Client: One glutamate stands out on my target, an ArsR-family transcriptional regulator from the Rhizobium/Agrobacterium group. It sits at the end of a helix, against a heavy-chain loop of my antibody Fv.

The target: MSHENRLLILCILSEGEKTVGELEVLLQLQQAIVSQQLARLRMDNLVESRRSGRQIYYSITNPAVKELVSVLYQMYCSPAGEETTFDLRD

The starting Fv: VH: EVQLLESGGGLVQPGGSLRLSCAASGFTFSKYAMSWVRQAPGKGLEWVSAILRSIKMAYYADSVKGRFTISRDNSKNTLYLQMNSLRDEDTAVYYCAKAPSSHSVFILSDWGQGTLVTVSS VL: DIQMTQSPSSLSASVGDRVTITCQASQDIRDRLNWYQQRPGKAPKLLIFEADSLETGVPSRFSGSGSGTDFTFTISSLQPEDIATYYCQQYSSLPLTFGQGTKLEIK

Structure prediction before any mutation:
């Protein structure tokens, strides 16, 4: 549950920085849930934040984290999901 | 200066297909989310689709899901909309629009001039 | 889907008048609201984002206010070049939705 949401946040942030509000809309989650997950990711040094005006922007700046997320992205972060449908046989 | 130029509109029969293009210049195209918005003749604005920096992060209005595909080619600074199974209600001027920054995905700060799609027998 | 209802649908006013247009959302969208101007035969132009923030290069006679479900767009002193249709648009939830538009004419 919470791990899935953190993965999705990392997927979205791998494409560039986002505000909490943008993540809420892109993930269809409440602000409190998104903020809690972002706080955890910051504590784990997976994302950083910066303030600009009244907005707080989150991003992945660590190259090692970006590379790890890019691998996970190909496996789990497809926006359409069509490439992974119904073929779960290994 | 930001410039967005749509093309590929025209007359098509119901059930047909068209591919719209939006040529972008005056900004680093690959850094911004892009949207398609349409306006039927004499009507208001309707959001159609948006795409983040990667083709895998795309969103669609329910009225076009499964029929339309948004895509982008960052090497050509071009946004696309593949429209299949066209219906009379898809008749509209189609605008491409750019977000104002890499993180303000749903604010549409710059718009092209539009291209007319007419679906008619 | 979040429905956006603008009032009035059309409006006629004189140069120098204060013009007010309202936009009501069917549910709470906080400050996630934009205002666009569309002059006849032209593409829309962003005027205001985040309910009350003026886009760069937009004249200060334009302003926005409100939060939650009720929003107001104001032209403090109407100019001849302000003839247009004005649209609100929410971005709190997908799909993005626009109000039906308010057509503004000069007497």
């Amino acid at each position: 549950m919470s791990h899935e949401n953190r993965l999705l946040i990392l997927c979205i942030l791998s494409e560039g920085e986002k505000t909490v509000g943008e993540l809420e809309v892109l993930l269809q989650l409440q602000q409190a849930i998104v903020s809690q997950q972002l706080a955890r990711l910051r504590m784990d040094n997976l994302v950083e934040s910066r303030r600009s005006g009244r907005q707080i922007y989150y991003s992945i700046t660590n190259p090692a984290v970006k590379e790890l997320v890019s691998v996970l992205y190909q496996m789990y972060c497809s926006p359409a999901g069509e490439e992974t449908t119904f073929d779960l046989r290994d | 200066e930001v410039q967005l130029l749509e093309s590929g509109g025209g007359l098509v029969q119901p059930g047909g297909s068209l591919r719209l293009s939006c040529a972008a210049s005056g900004f680093t195209f690959s850094k911004y989310a892009m949207s398609w918005v349409r306006q039927a003749p004499g009507k208001g604005l309707e959001w159609v689709s948006a795409i983040l920096r990667s083709i895998k992060m795309a969103y669609y209005a329910d009225s076009v899901k499964g029929r339309f595909t948004i895509s982008r080619d960052n090497s050509k600074n071009t946004l696309y909309l593949q429209m299949n199974s066209l219906r009379d209600e898809d008749t509209a001027v189609y605008y491409c629009a750019k977000a104002p920054s890499s993180h303000s995905v749903f604010i549409l700060s710059d718009w092209g001039q539009g291209t007319l799609v007419t679906v008619s027998s | 889907d979040i429905q956006m209802t603008q009032s009035p649908s059309s409006l006629s006013a004189s140069v120098g008048d204060r013009v007010t247009i309202t936009c009501q959302a069917s549910q709470d969208i906080r400050d996630r609201l934009n205002w666009y101007q569309q002059r006849p035969g032209k593409a829309p132009k962003l005027l205001i984002f985040e309910a009350d923030s003026l886009e760069t290069g937009v004249p200060s006679r334009f302003s926005g206010s409100g939060s939650g479900t009720d929003f107001t767009f104001t032209i403090s002193s109407l100019q001849p070049e302000d003839i247009a249709t004005y649209y609100c648009q929410q971005y709190s939830s997908l799909p993005l939705t626009f109000g039906q538009g308010t057509k503004l004419e000069i007497k």

Consultant: That is E15. Target residues go unprefixed, while H: and L: mark the antibody's chains, each numbered sequentially. Every structure and binding effect here is computed, not measured.

Client: In CDR-H2, H:R53 hydrogen-bonds to E15 and H:M57 rests on I12. In CDR-L3, L:L94 lies against V25. Do H:R53L, H:M57F and L:L94N together weaken binding?

Consultant: Yes, they are predicted to. No reliable pose emerges, and the blame can't be divided among the swaps. The start remains the baseline.

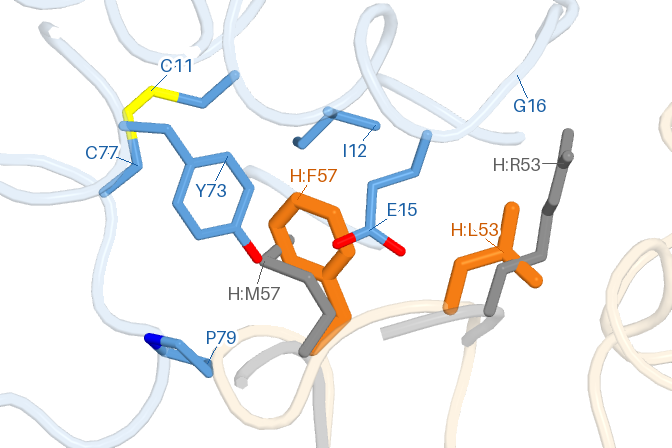
H:R53L and H:M57F overlaid on the earlier pose near I12 and E15, with old side chains gray, new ones orange and target residues blue. The close-ups each come from a single predicted structure, whose polar contacts are dashed; the discussion ignores those that don't recur across predictions.

Client: H:S54 hydrogen-bonds to E15, L:S93 grazes V25 and Q28, and L:L96 has no lasting contact. Will H:S54K, L:S93A and L:L96I let the binder engage more strongly?

Consultant: Yes, more strongly in the prediction, so this becomes the baseline. The lysine keeps a backbone bond to E15, bonds to the backbones of S14 and D87, and leans on F86. H:L52 loses L26 as H:V105 gains it. Lysine's reach and charge may suit this acidic area, though the nearly contact-free light-chain swaps could contribute.

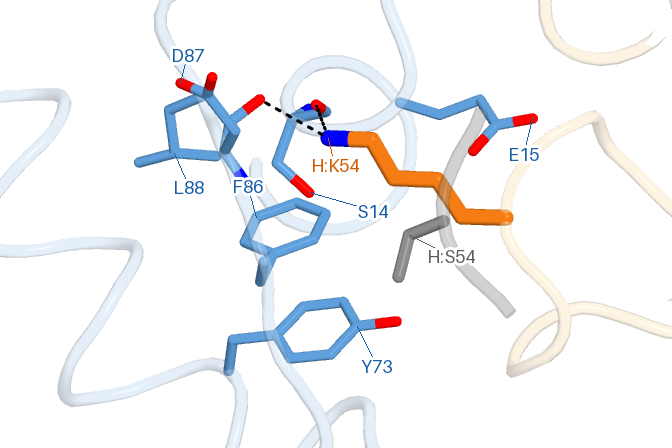
H:S54K beside S14, E15, F86 and D87.

Client: H:S104, in CDR-H3, now only brushes E22. Does H:S104R make this a weaker binder?

Consultant: Yes, weaker by prediction. It gains a backbone bond to E22, and H:H103 meets K18, but no salt bridge appears. Perhaps the bulk is awkward here; the contacts don't explain the loss.

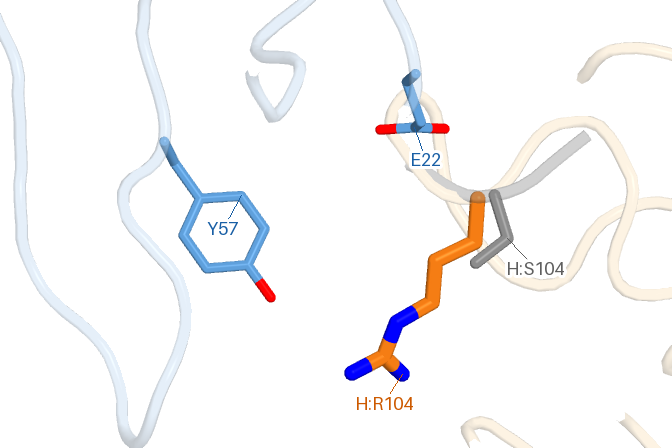
H:S104R near E22 and Y57.

Client: H:K54 holds S14, E15, F86 and D87, and H:Y59 lies on L26, bonding to its backbone. Would H:K54R and H:Y59N, with H:S104R beside E22 again, bind less well than the baseline?

Consultant: Yes, far less well in the model, with no dependable pose. H:S104R is already unfavorable alone, and losing the tyrosine ring from L26 may compound that.

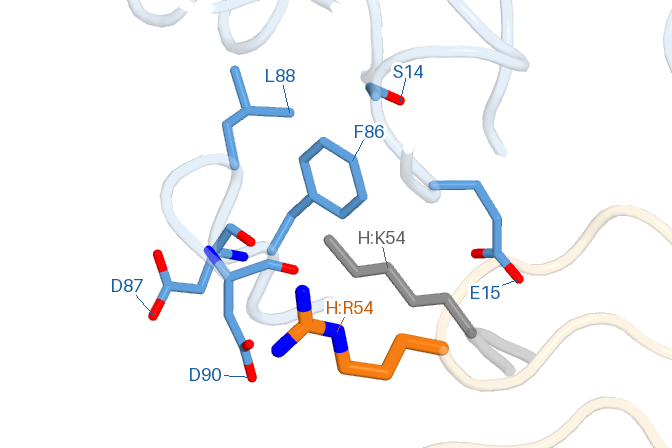
H:K54R superimposed on the earlier pose near E15, F86 and D87.

Client: H:P100, in CDR-H3, makes no sustained contact. Does H:P100L weaken or strengthen binding?

Consultant: Neither; predicted binding is steady. The leucine also stays clear of the target, which may be why. Elsewhere H:I55 meets F86 and L:E50 bonds to target R54, without evident benefit. We keep the proline.

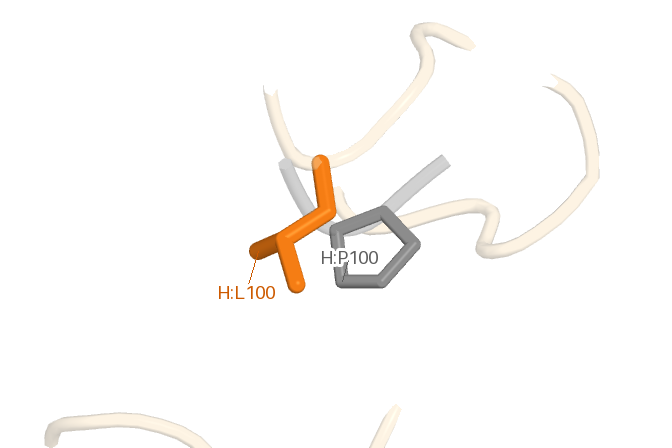
H:P100L, with no target residue near enough to draw.

Client: L:E50, in CDR-L2, hydrogen-bonds to Q55. L:E50L: keep or toss?

Consultant: Toss; computed binding worsens, and the pose becomes uncertain. Leucine's side chain cannot hydrogen-bond and probably fits poorly beside the target's polar R54 and Q55.

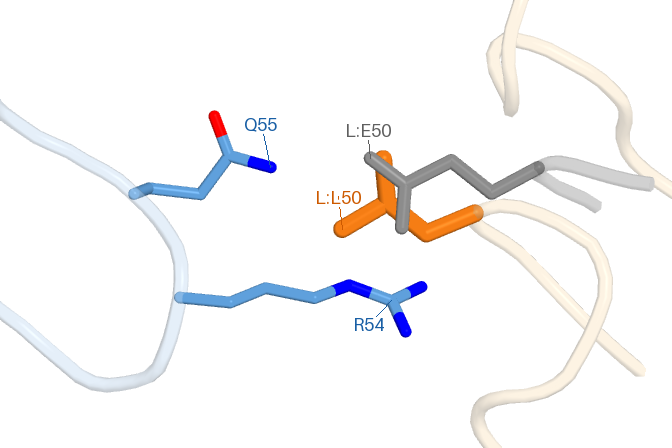
L:E50L next to target R54 and Q55.

Client: H:R53 presses against E15 and bonds to it, partly through its own backbone. Does H:R53G weaken binding?

Consultant: No, it is predicted to strengthen it, giving a new baseline. The backbone bond to E15 survives. H:L52 leaves E15, while H:I55 settles on F86 and H:S104 makes a backbone bond to E22. Dropping the side chain may let the loop seat better.

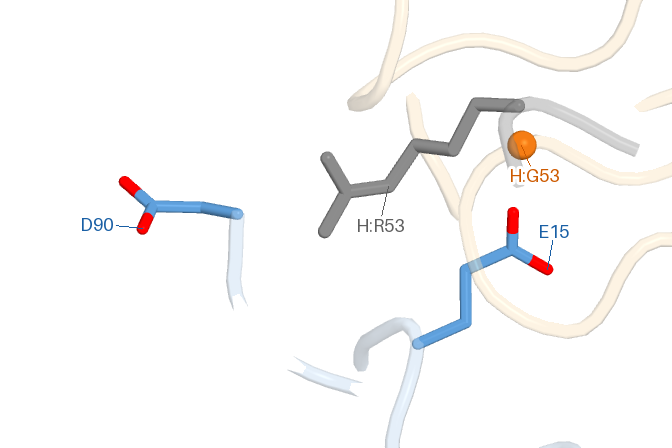
H:R53G near E15 and D90.

Client: L:L94 lies against V25 and Q28. Will L:L94N alone let the binder engage more strongly?

Consultant: No, less strongly, the model says. Asparagine keeps Q28 but loses V25, which suggests that the valine needs a nonpolar partner.

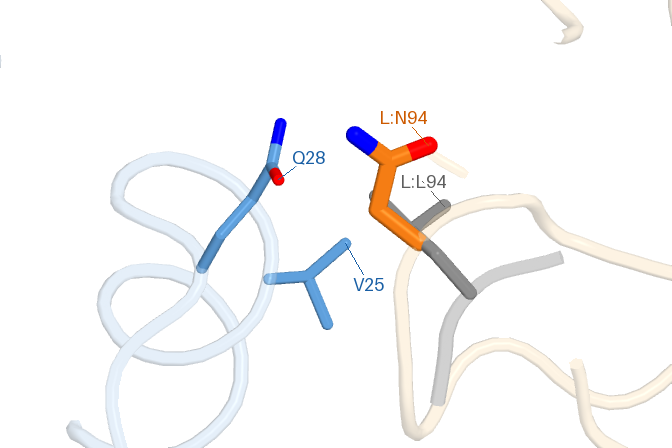
L:L94N beside V25 and Q28.

Client: L:Y91, also in CDR-L3, just skims V25. Does L:Y91V make this a weaker binder?

Consultant: No, a stronger one by prediction, and it joins the baseline. Valine skims V25 too, so the contacts offer no explanation.

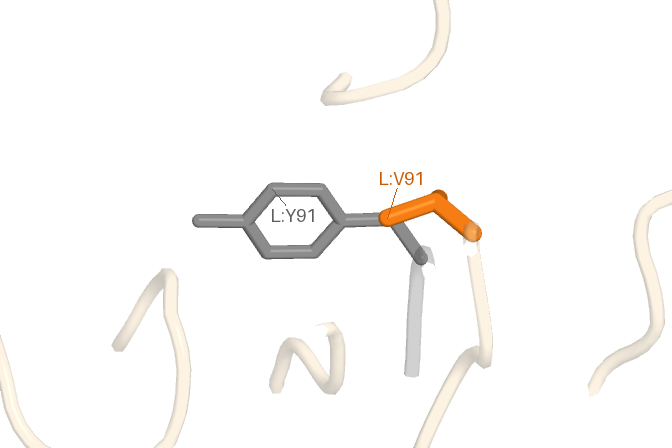
L:Y91V, with no target residue within drawing range.

Client: H:K54 now rests on E15 and bonds to it through the backbone, while L:L94 covers V25 and Q28. Would the variant with H:K54S and L:L94A bind less well?

Consultant: Yes, much less well, as modelled. Serine makes backbone bonds to E15 and Y73 but no longer nestles against E15, and alanine touches L88 instead of its old partners. Both shorter side chains give up packing, so either could be responsible.

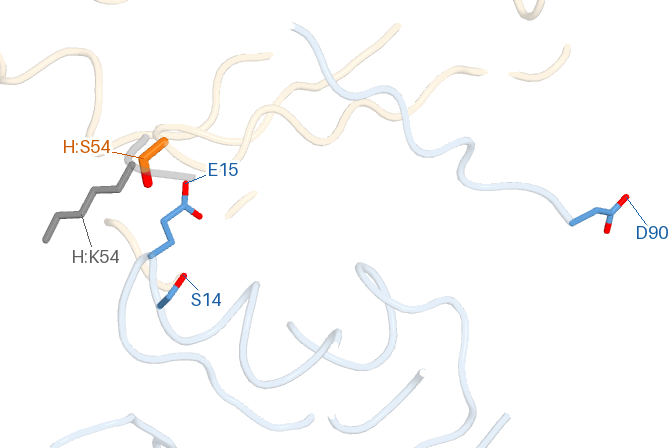
H:K54S near S14, E15 and D90.

Client: H:K56, in CDR-H2, has no regular partner on the target. Does H:K56G weaken or strengthen binding?

Consultant: Neither, in the prediction. Glycine only just reaches P79, so the position seems peripheral. The lysine stays.

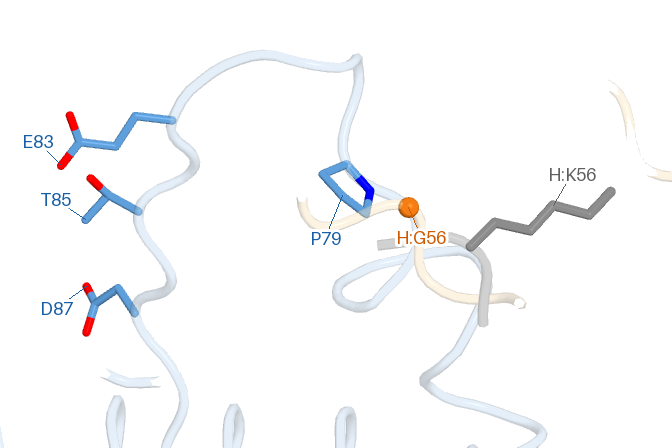
H:K56G near P79, E83, T85 and D87.

Client: H:F106, in CDR-H3, covers V25 and L26, and L:L94 shares V25. H:F106I with L:L94E: keep or toss?

Consultant: Toss; predicted binding worsens sharply, and no trustworthy pose remains. Removing a ring and bringing a charge to the same hydrophobic patch could each do harm.

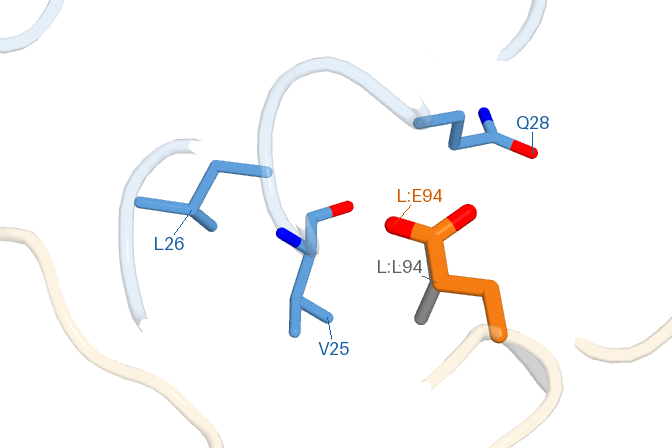
L:L94E placed on the earlier pose beside V25, L26 and Q28.

Client: H:M57 sits on I12, and H:H103 lies against E17 and Y57. Do H:M57R and H:H103S weaken binding?

Consultant: No, computed binding strengthens, and both enter the baseline. Arginine rests on L8, serine stays against E17 and bonds to its backbone, and L:D31 gains a bond to Q55. A small polar residue may fit closer to the E17 loop, but neither swap is isolated.

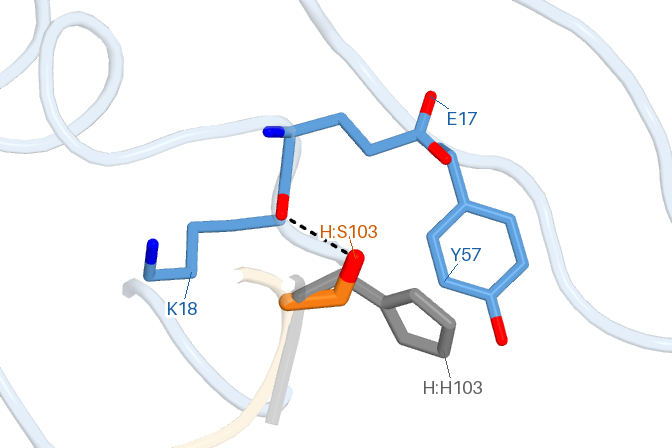
H:H103S beside E17, K18 and Y57.

Client: With H:F106 still on V25 and L26, will H:F106V let the binder engage more strongly?

Consultant: No, far less strongly in the model. Valine hardly reaches V25 and loses L26. H:L52 picks up L26 and H:K54 bonds to Y73, but the H:S103 bond to E17 and the L:R32 salt bridge to E22 vanish. The large ring probably steadies the surrounding interface too.

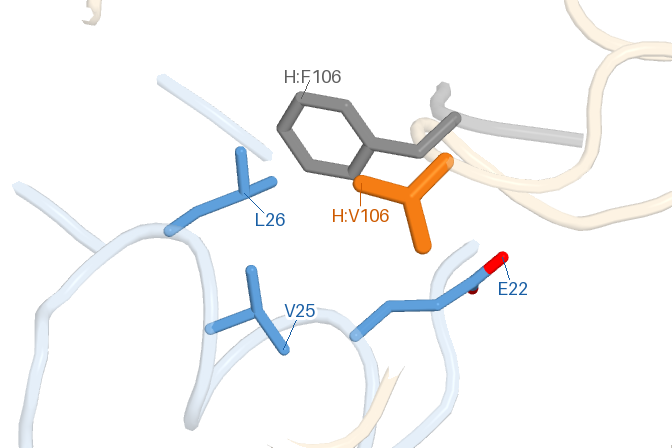
H:F106V near E22, V25 and L26.

Client: H:K54 bonds to E15 and leans on F86, H:S103 bonds to E17, and H:S104 brushes E22. Do H:K54I, H:S103Y and H:S104I make this a weaker binder?

Consultant: Yes, much weaker by prediction. H:I54 keeps E15 but loses F86, H:Y103 lies on E17 and Y57 without the hydrogen bond, and H:I104 still only brushes E22. H:I55 loses C11, and L:D31 loses Q55. Greasier residues may suit these acidic surroundings poorly, though no single swap can be blamed.

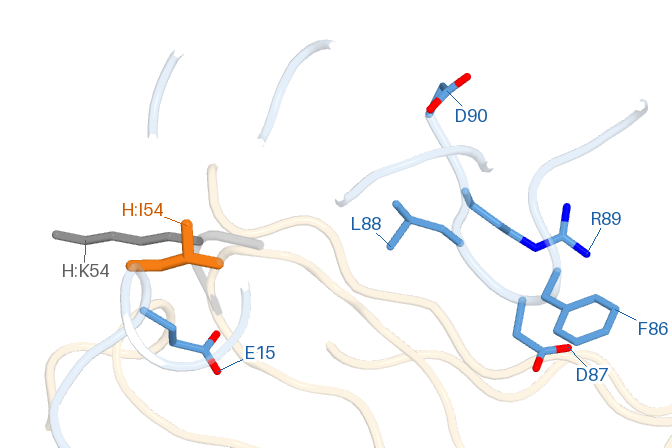
H:K54I near E15, F86 and D87.

Client: Which design comes out best?

Consultant: The one carrying H:R53G, H:S54K, H:M57R, H:H103S, L:Y91V, L:S93A and L:L96I. It has a confident modelled interface and is predicted to bind far better than the start.

Its sequence: VH: EVQLLESGGGLVQPGGSLRLSCAASGFTFSKYAMSWVRQAPGKGLEWVSAILGKIKRAYYADSVKGRFTISRDNSKNTLYLQMNSLRDEDTAVYYCAKAPSSSSVFILSDWGQGTLVTVSS VL: DIQMTQSPSSLSASVGDRVTITCQASQDIRDRLNWYQQRPGKAPKLLIFEADSLETGVPSRFSGSGSGTDFTFTISSLQPEDIATYYCQQVSALPITFGQGTKLEIK

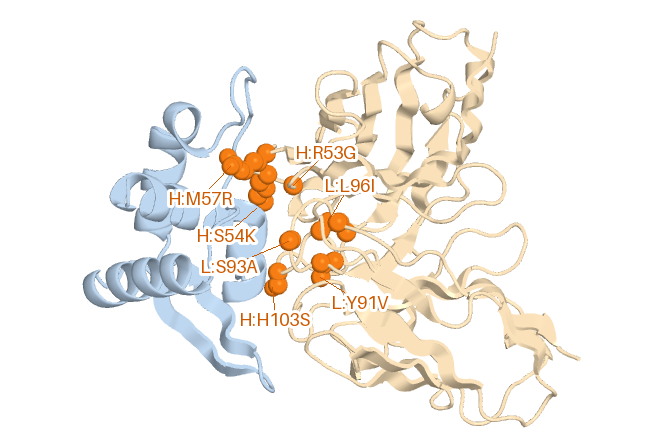
The final complex, with the target pale blue, the binder pale orange and side chains that differ from the start as orange spheres.

Client: So what does this target want from a binder?

Consultant: The predictions favor nonpolar cover for V25 and L26: the large ring of H:F106 and the leucine at L:94, supported by H:Y59 and H:V105. H:I55 supplies another hydrophobic contact, across C11, I12, Y73, C77 and F86.

At E15 they favor backbone bonding, with glycine at H:53 and probably lysine at H:54. Small polar residues at H:103 and H:104 and arginine at H:57 fit the best design, though mostly on evidence from combined swaps. Valine beats tyrosine at L:91.

The light chain adds charge pairing: L:R30 with E24, L:R32 with E22, and L:D31 and L:D52 with target R54, beside a polar L:E50. The predictions argue against shrinking H:F106, making L:94 polar, putting leucine at L:50 or placing arginine at H:104.